# Side-chain replacements in a minibinder for a Priestia regulator

The starting design is a 90-residue minibinder that lays its first two helices against a helix and adjoining loop of its target, a helix-turn-helix transcriptional regulator from Priestia.

Target, possibly one domain of the protein: MNILGVETMPKSKESRKDDVKPKLKVRFAQLNIQQLEVAEYMNESKQTISAWANGHKEPSLIKAYRLAHFLNCKVDDLWEYVEKKEE

Starting binder: DSAAELEAIREANQRANVAHAERVLADVRRRIEERGGFSEEEKERIFDEAVDGYLAIQNPLDNASPDGQEDLDIFGRAHDEFVTELLAAQ

Modelled complex:
């Protein structure tokens, strides 16, 4: 009957926003690839690719994996998980 | 035969591009730290602007170029000057 400590610690952090830090532009630099080429492969606008690269939008999971496949790397090479600090 | 030779050149050039970008961008990180006086948010913004400059100056090495290291050195100097100006503008 000693479970109150576990059940009384809810993981309710709905106001928090964990984040991902994009690393796409570094990968573009490494491959010497233009955002237009990426946009054409992904069937997305250049504006969408720019939004992903600058962290204004994130792709769906499938699109993230497709992009990593195209760039011959892993999703973790393109986005880094960042846990938001409480302040 | 000829296809194998072109593939070997492409792979060597890709390795050179990756190594160049890694070296240059690591050096940008080092220069930001040496300058000092930046918050962590400012460091990341400045680094991102340096990456934007790298992409904007256009790396001349293509996948088929047999003699691209000298072009990478010239490109690297242009980017180094851009980073110098970027840090001075802070």
């Amino acid at each position: 009957m000693n479970i109150l400590g576990v059940e009384t610690m809810p993981k309710s952090k709905e106001s928090r926003k964990d984040d991902v830090k994009p690393k796409l532009k570094v990968r573009f630099a490494q491959l010497n690839i233009q955002q237009l080429e990426v946009a054409e492969y992904m069937n997305e606008s250049k504006q969408t690719i720019s939004a992903w690269a600058n962290g204004h939008k994130e792709p769906s999971l499938i699109k993230a994996y497709r992009l990593a496949h195209f760039l011959n790397c892993k999703v973790d090479d393109l986005w880094e998980y960042v846990e938001k600090k409480e302040e | 035969d000829s296809a194998a030779e072109l593939e070997a050149i492409r792979e060597a050039n890709q390795r050179a591009n990756v190594a160049h970008a890694e070296r240059v961008l690591a050096d940008v990180r080092r220069r930001i730290e040496e300058r000092g006086g930046f918050s962590e948010e400012e460091k990341e913004r400045i680094f991102d602007e340096a990456v934007d400059g790298y992409l904007a100056i256009q790396n001349p090495l293509d996948n088929a170029s047999p003699d691209g290291q000298e072009d990478l050195d010239i490109f690297g100097r242009a980017h180094d000057e851009f980073v110098t100006e970027l840090l001075a503008a802070q």

Binder residues Leu25, Phe47, Val51, Tyr54 and Leu55 cover a largely nonpolar patch around target Val26, Phe28 and Ala29. Alongside, binder Glu44 pairs with target Lys21, and binder Asp48 and Asp52 with target Lys25.

All structures and outcomes here come from computational prediction, not measurement. Each candidate modifies the current lead, initially the starting design, and its replacements carry forward only if it ranks higher.

## Phenylalanine 47 to leucine

Can leucine stand in for this helix 2 aromatic? Predicted affinity falls sharply. Phe47 rests against target Val26, and the candidate has no reliable placement, suggesting that the smaller leucine covers the valine poorly.

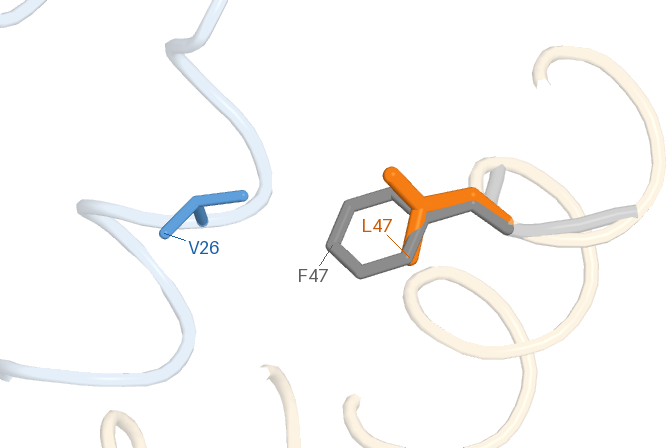
Phenylalanine 47 to leucine, overlaid on the earlier pose, with the old side chain gray, the new one orange and target Val26 blue. Dashes in these pictures mark polar contacts in a single prediction; some don't hold up in repeat predictions, and the text doesn't count them.

## Glutamine 14 to tryptophan, leucine 55 to tyrosine

What do new aromatics in helices 1 and 2 do? They are expected to hurt greatly. Gln14 meets target Leu31, while Leu55 nestles against target Lys25, Phe28 and Ala29. The candidate's position is uncertain, and either ring might crowd the interface.

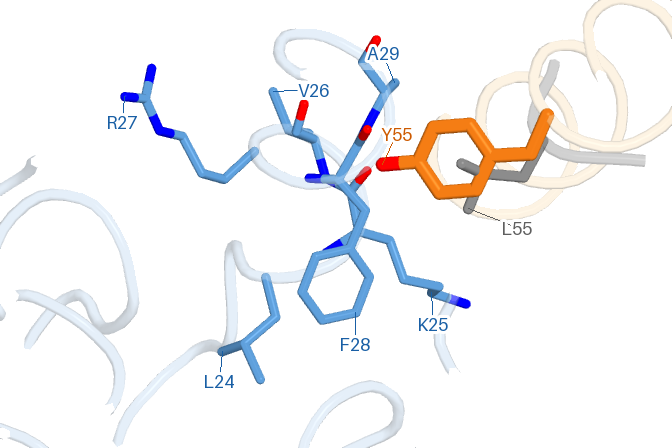
Leucine 55 to tyrosine, overlaid on the earlier pose near target Lys25, Phe28 and Ala29.

## Glutamate 70 to proline

How does proline fare in this binder loop? The candidate ranks far lower and cannot be placed reliably. Glu70 has no consistent target partner, so contacts do not explain this; proline may constrain the loop unfavorably.

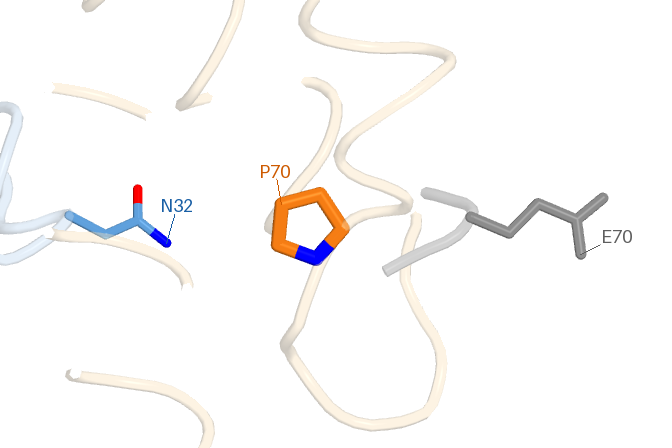
Glutamate 70 to proline, overlaid on the earlier pose near target Asn32.

## Leucine 55 to alanine

What follows from shortening this helix 2 side chain? Predicted affinity drops steeply, leaving the binding arrangement unclear. Alanine's methyl group probably cannot fill the space leucine occupies against target Lys25, Phe28 and Ala29.

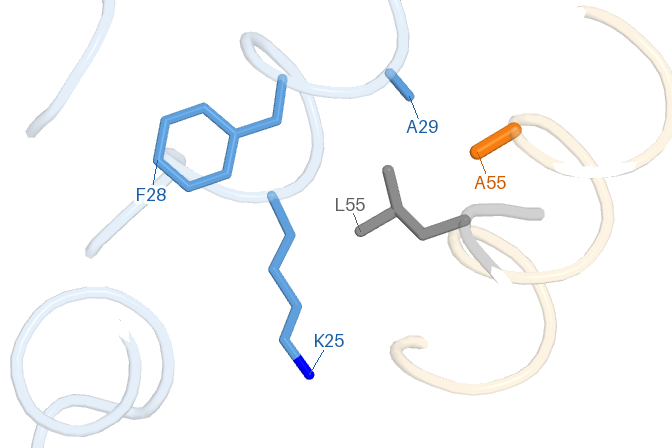
Leucine 55 to alanine beside target Lys25, Phe28 and Ala29.

## Glutamate 22 to arginine, phenylalanine 47 to proline

Where does a helix 1 charge reversal rank alongside a helix 2 proline? Far below the current lead. Glu22 only grazes target Gln30, whereas Phe47 covers target Val26. No convincing complex emerges; proline could remove that cover and distort the helix, though its effect is not isolated.

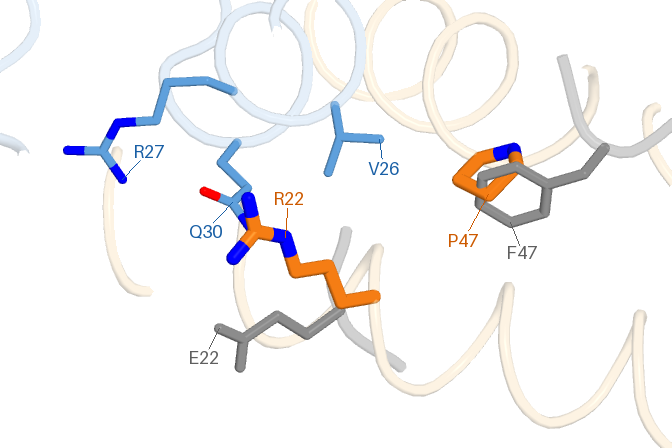
Glutamate 22 to arginine and phenylalanine 47 to proline, overlaid on the earlier pose near target Val26 and Gln30.

## Glutamine 14 to tryptophan, valine 51 to tyrosine

Does enlarging these two side chains help? The pair is expected to hurt badly, and docking becomes uncertain. Gln14 touches target Leu31, and Val51, in helix 2, fits against target Lys25 and Val26. Tyrosine may be too bulky there, but tryptophan could also contribute.

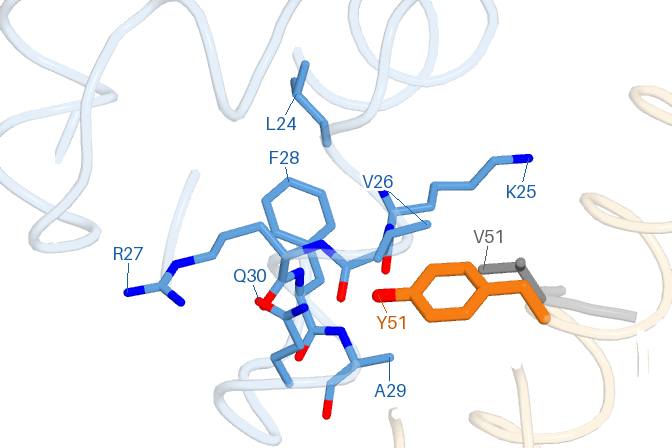
Valine 51 to tyrosine, overlaid on the earlier pose along target Leu24 through Gln30.

## Aspartate 52 to glutamate, tyrosine 54 to phenylalanine

What comes of two conservative replacements in helix 2? A large fall in predicted affinity, with no dependable placement. Asp52 forms a salt bridge with target Lys25, and Tyr54 lies against target Ala29. Charge and aromatic ring are preserved, so the acid's length or tyrosine's hydroxyl may matter.

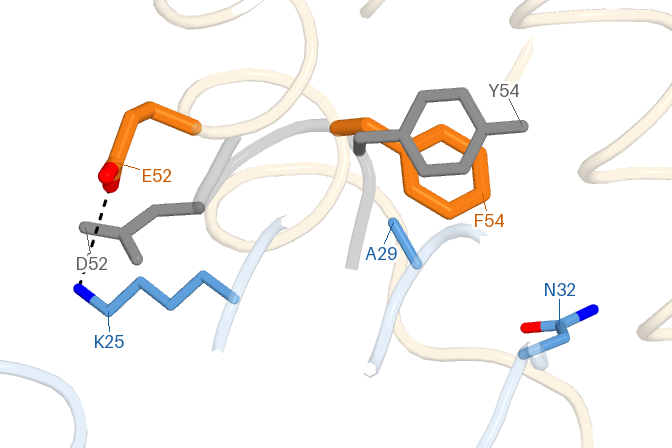
Aspartate 52 to glutamate and tyrosine 54 to phenylalanine beside target Lys25, Ala29 and Asn32.

## Valine 51 to tryptophan, tyrosine 54 to methionine

How does this hydrophobic pair compare? It ranks much lower, and its fit is unresolved. The original residues cover target Lys25, Val26 and Ala29. Keeping hydrophobic character seems insufficient when the shapes change, though either replacement could be responsible.

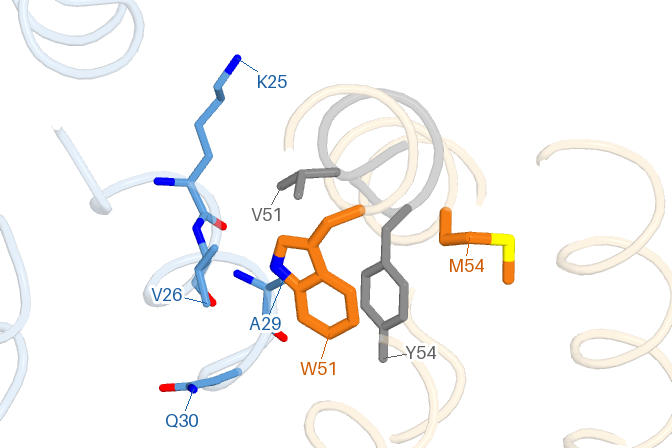
Valine 51 to tryptophan and tyrosine 54 to methionine, overlaid on the earlier pose near target Lys25, Val26 and Ala29.

## Asparagine 17 to leucine

Does a nonpolar residue suit this helix 1 position? Predicted affinity falls markedly, without a trustworthy bound structure. Asn17 only brushes target Gln30 and Asn32, so contacts explain little. Leucine may be poorly suited to those polar neighbors.

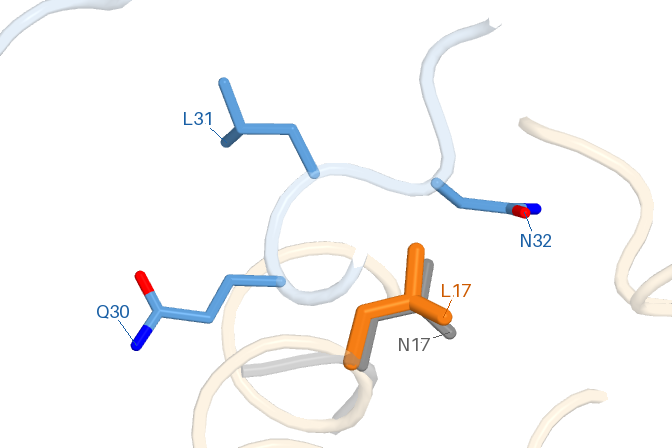
Asparagine 17 to leucine, overlaid on the earlier pose near target Gln30, Leu31 and Asn32.

## Asparagine 17 to aspartate, leucine 55 to glutamate

What do two added acids bring? They are expected to hurt severely, and the binder's position becomes doubtful. Asn17 skirts target Gln30 and Asn32, while Leu55 covers target Lys25, Phe28 and Ala29. Burying charge at position 55 could be costly despite the nearby lysine, although neither replacement is tested alone.

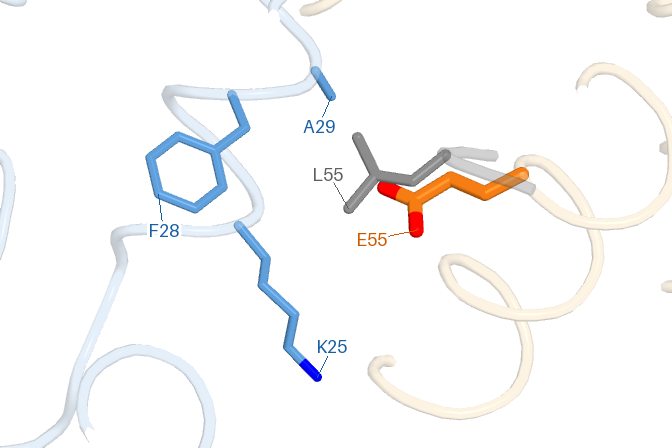
Leucine 55 to glutamate, overlaid on the earlier pose near target Lys25, Phe28 and Ala29.

## Leucine 55 to phenylalanine

Can a nonpolar ring serve here? This candidate ranks far lower, with no well-defined docking. Leucine's branched shape apparently matches target Lys25, Phe28 and Ala29 better than a broad, flat ring does.

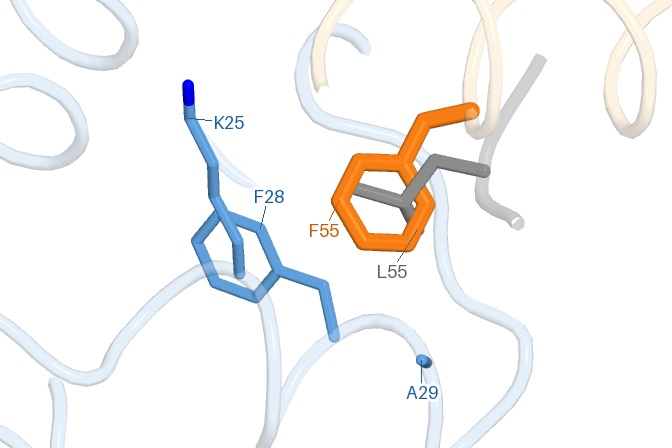
Leucine 55 to phenylalanine beside target Lys25, Phe28 and Ala29.

## Aspartate 62 to arginine

What does reversing a charge late in helix 2 do? Predicted affinity rises, making this candidate the current lead. Asp62 has no lasting target contact. Arg62 forms a salt bridge with target Glu37, lies against target Asn32 and hydrogen-bonds to its backbone. Longer reach and positive charge plausibly account for the gain.

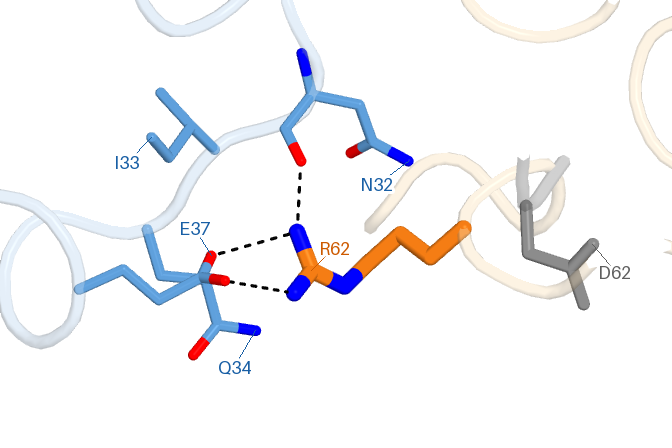
Aspartate 62 to arginine beside target Asn32, Ile33, Gln34 and Glu37.

## Aspartate 52 to tyrosine

With binder Arg62 in place, how does this aromatic fare? It is expected to hurt substantially, and placement is unreliable. Neutral, bulky tyrosine cannot reproduce Asp52's salt bridge with target Lys25, a likely reason for the loss.

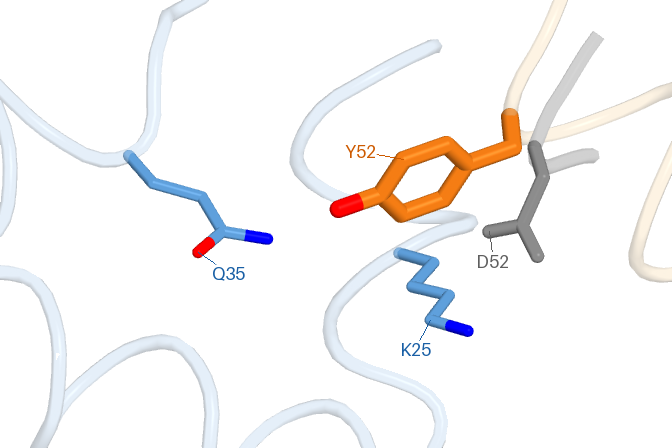
Aspartate 52 to tyrosine beside target Lys25 and Gln35.

## Alanine 21 to methionine, asparagine 59 to glutamine

What happens when a side chain lengthens in each interface helix? Predicted affinity plunges, and no clear complex results. In the current lead, Ala21 sits against target Gln30, while Asn59 no longer has a steady partner. Methionine may overfill a tight space, but glutamine's share is unknown.

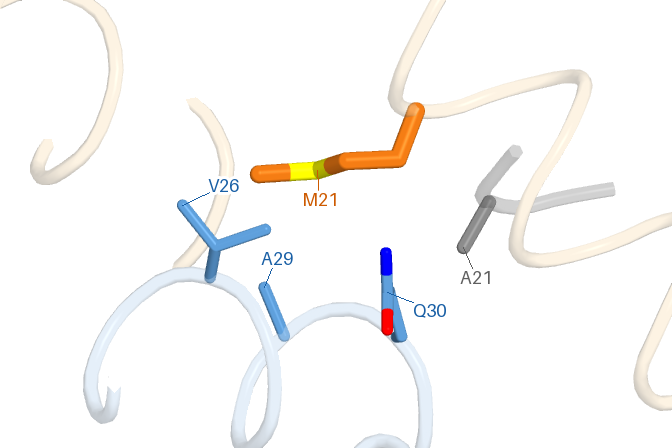
Alanine 21 to methionine beside target Val26, Ala29 and Gln30.

## Leucine 55 to tryptophan

Where does the largest aromatic rank at this position? Much lower than leucine, with an uncertain bound arrangement. Since alanine and phenylalanine also lose on their own, the surface formed by target Lys25, Phe28 and Ala29 appears selective for size and shape.

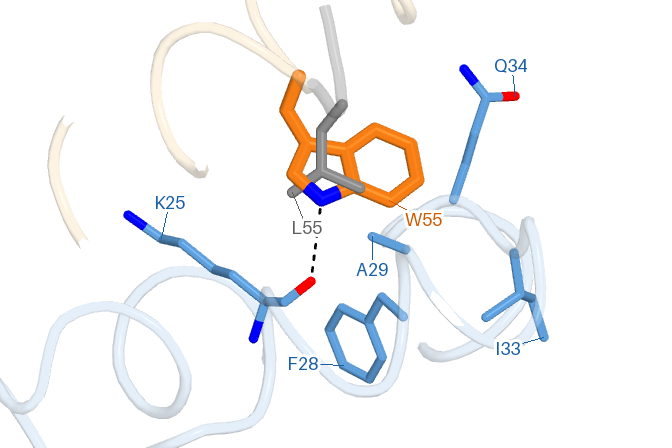
Leucine 55 to tryptophan beside target Lys25, Phe28, Ala29 and Ile33.

## Phenylalanine 75 to leucine

How does a smaller hydrophobic residue in helix 3 compare? Predicted affinity rises sharply, and the candidate becomes the current lead. Neither side chain consistently touches the target, so direct contacts offer no explanation. Leucine might alter how the binder's own helices settle together.

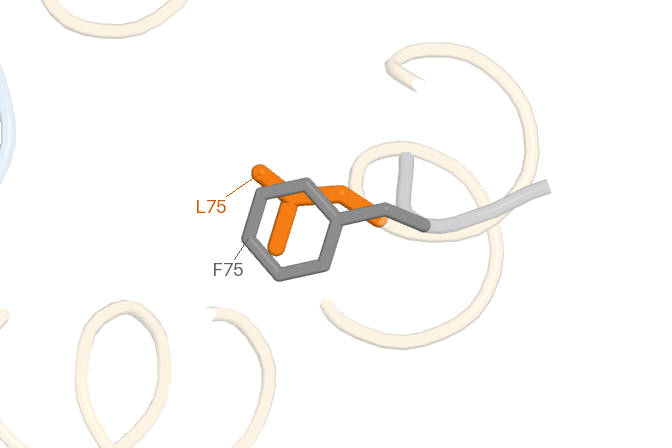
Phenylalanine 75 to leucine, with no target residue near enough to show.

## Valine 18 to glutamine, glutamine 58 to arginine

Do longer polar residues suit these sites in helices 1 and 2? Together they rank far lower, with docking unresolved. In the current lead, Val18 touches target Gln30 and their backbones share a hydrogen bond. Gln58 hydrogen-bonds to the backbone of target Ala29 and leans on target Asn32. Either replacement could upset this close spacing.

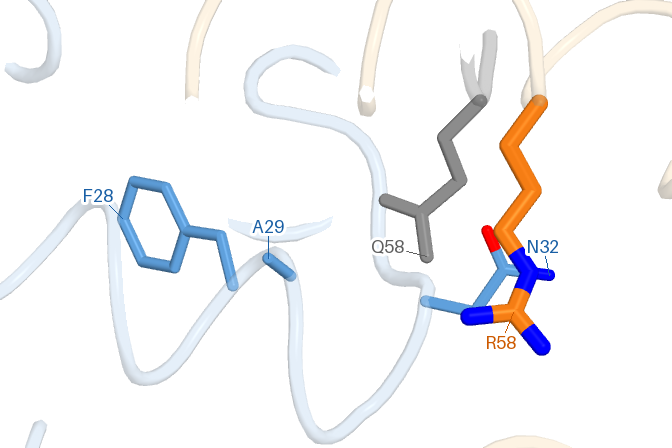
Glutamine 58 to arginine beside target Phe28, Ala29 and Asn32.

## Arginine 29 to lysine, glutamate 44 to aspartate

What if two side chains shorten but keep their charges? Predicted affinity falls heavily. Binder Arg29 lies near the like charge of target Lys21, with which Glu44 forms a salt bridge. Afterwards, Lys29 has no regular partner, and Asp44 instead meets target Asn54 and His56, hydrogen-bonding to the histidine. Binder Gln14 also loses target Leu31, and binder Arg62 loses target Gln34, suggesting that the whole binder shifts.

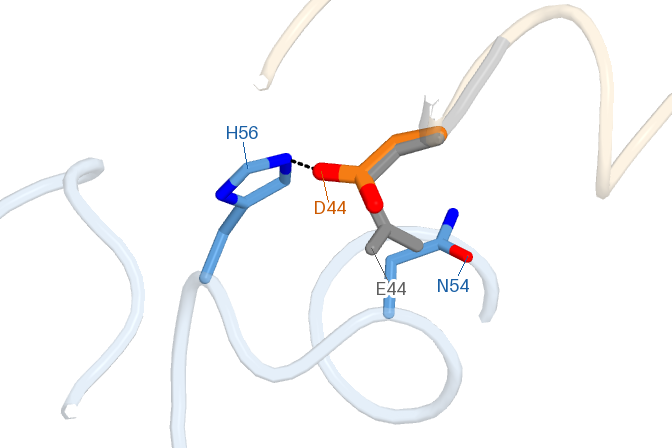
Glutamate 44 to aspartate beside target Asn54 and His56, with the old binder overlaid on the new pose.

## Glutamate 22 to aspartate, glutamate 70 to valine

How does a shorter helix 1 acid combine with a nonpolar loop residue? The pair is expected to help and is carried forward. Asp22 hydrogen-bonds to target Gln30, which Glu22 only grazes. Val70 gives up the hydrogen bond that Glu70 makes to target Asn32 in the previous lead, but binder Gly68 gains one through its backbone. Binder Asn59 now meets target Gln34, and binder Asp48 switches its salt bridge from target Lys25 to Lys21. Neither replacement can be credited alone.

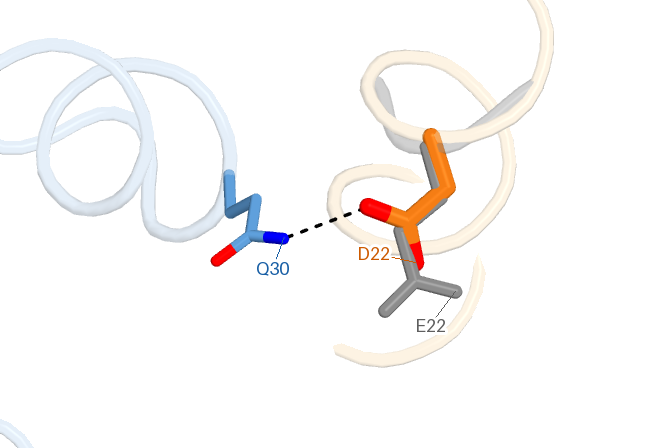
Glutamate 22 to aspartate beside target Gln30.

## What this target wants from a binder

The best design carries Asp22, Arg62, Val70 and Leu75, ranks far above the start and has a confidently predicted interface.

Final binder: DSAAELEAIREANQRANVAHADRVLADVRRRIEERGGFSEEEKERIFDEAVDGYLAIQNPLRNASPDGQVDLDILGRAHDEFVTELLAAQ

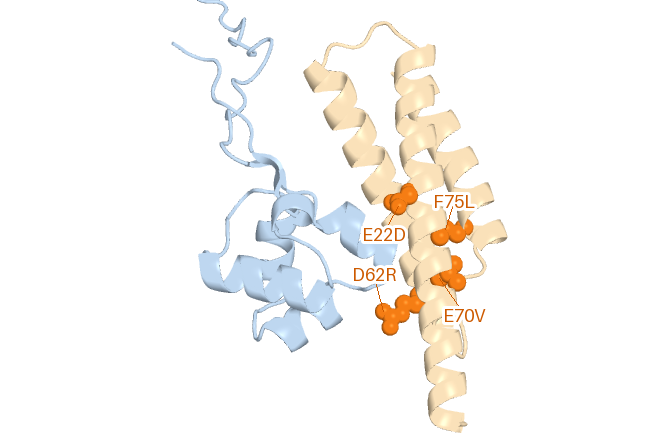
The final complex, with the target pale blue, the binder pale orange and side chains that differ from the start as orange spheres.

The predictions favor a closely fitted hydrophobic center: binder Leu25 and aromatic Phe47 on target Val26, compact Val51 on target Lys25 and Val26, Tyr54 on target Ala29, and branched Leu55 against target Lys25, Phe28 and Ala29.

Around it they favor complementary charges, with binder Glu44, Asp48 and Asp52 facing target Lys21 and Lys25, and binder Arg62 reaching target Glu37. Hydrogen bonds from binder Val18, Asp22, Gln58, Asn63 and Gly68 engage the target between Ala29 and Gln34. Away from the interface, leucine is preferred to phenylalanine at binder position 75.

Within the binder, the predictions argue against shrinking Phe47, making position 55 tiny or aromatic, and placing tyrosine at 52, leucine at 17 or proline at 70. Extra bulk at 14, 18, 21, 51 or 58 also looks unfavorable, as does a shorter acid at 44, though that evidence comes only from paired replacements.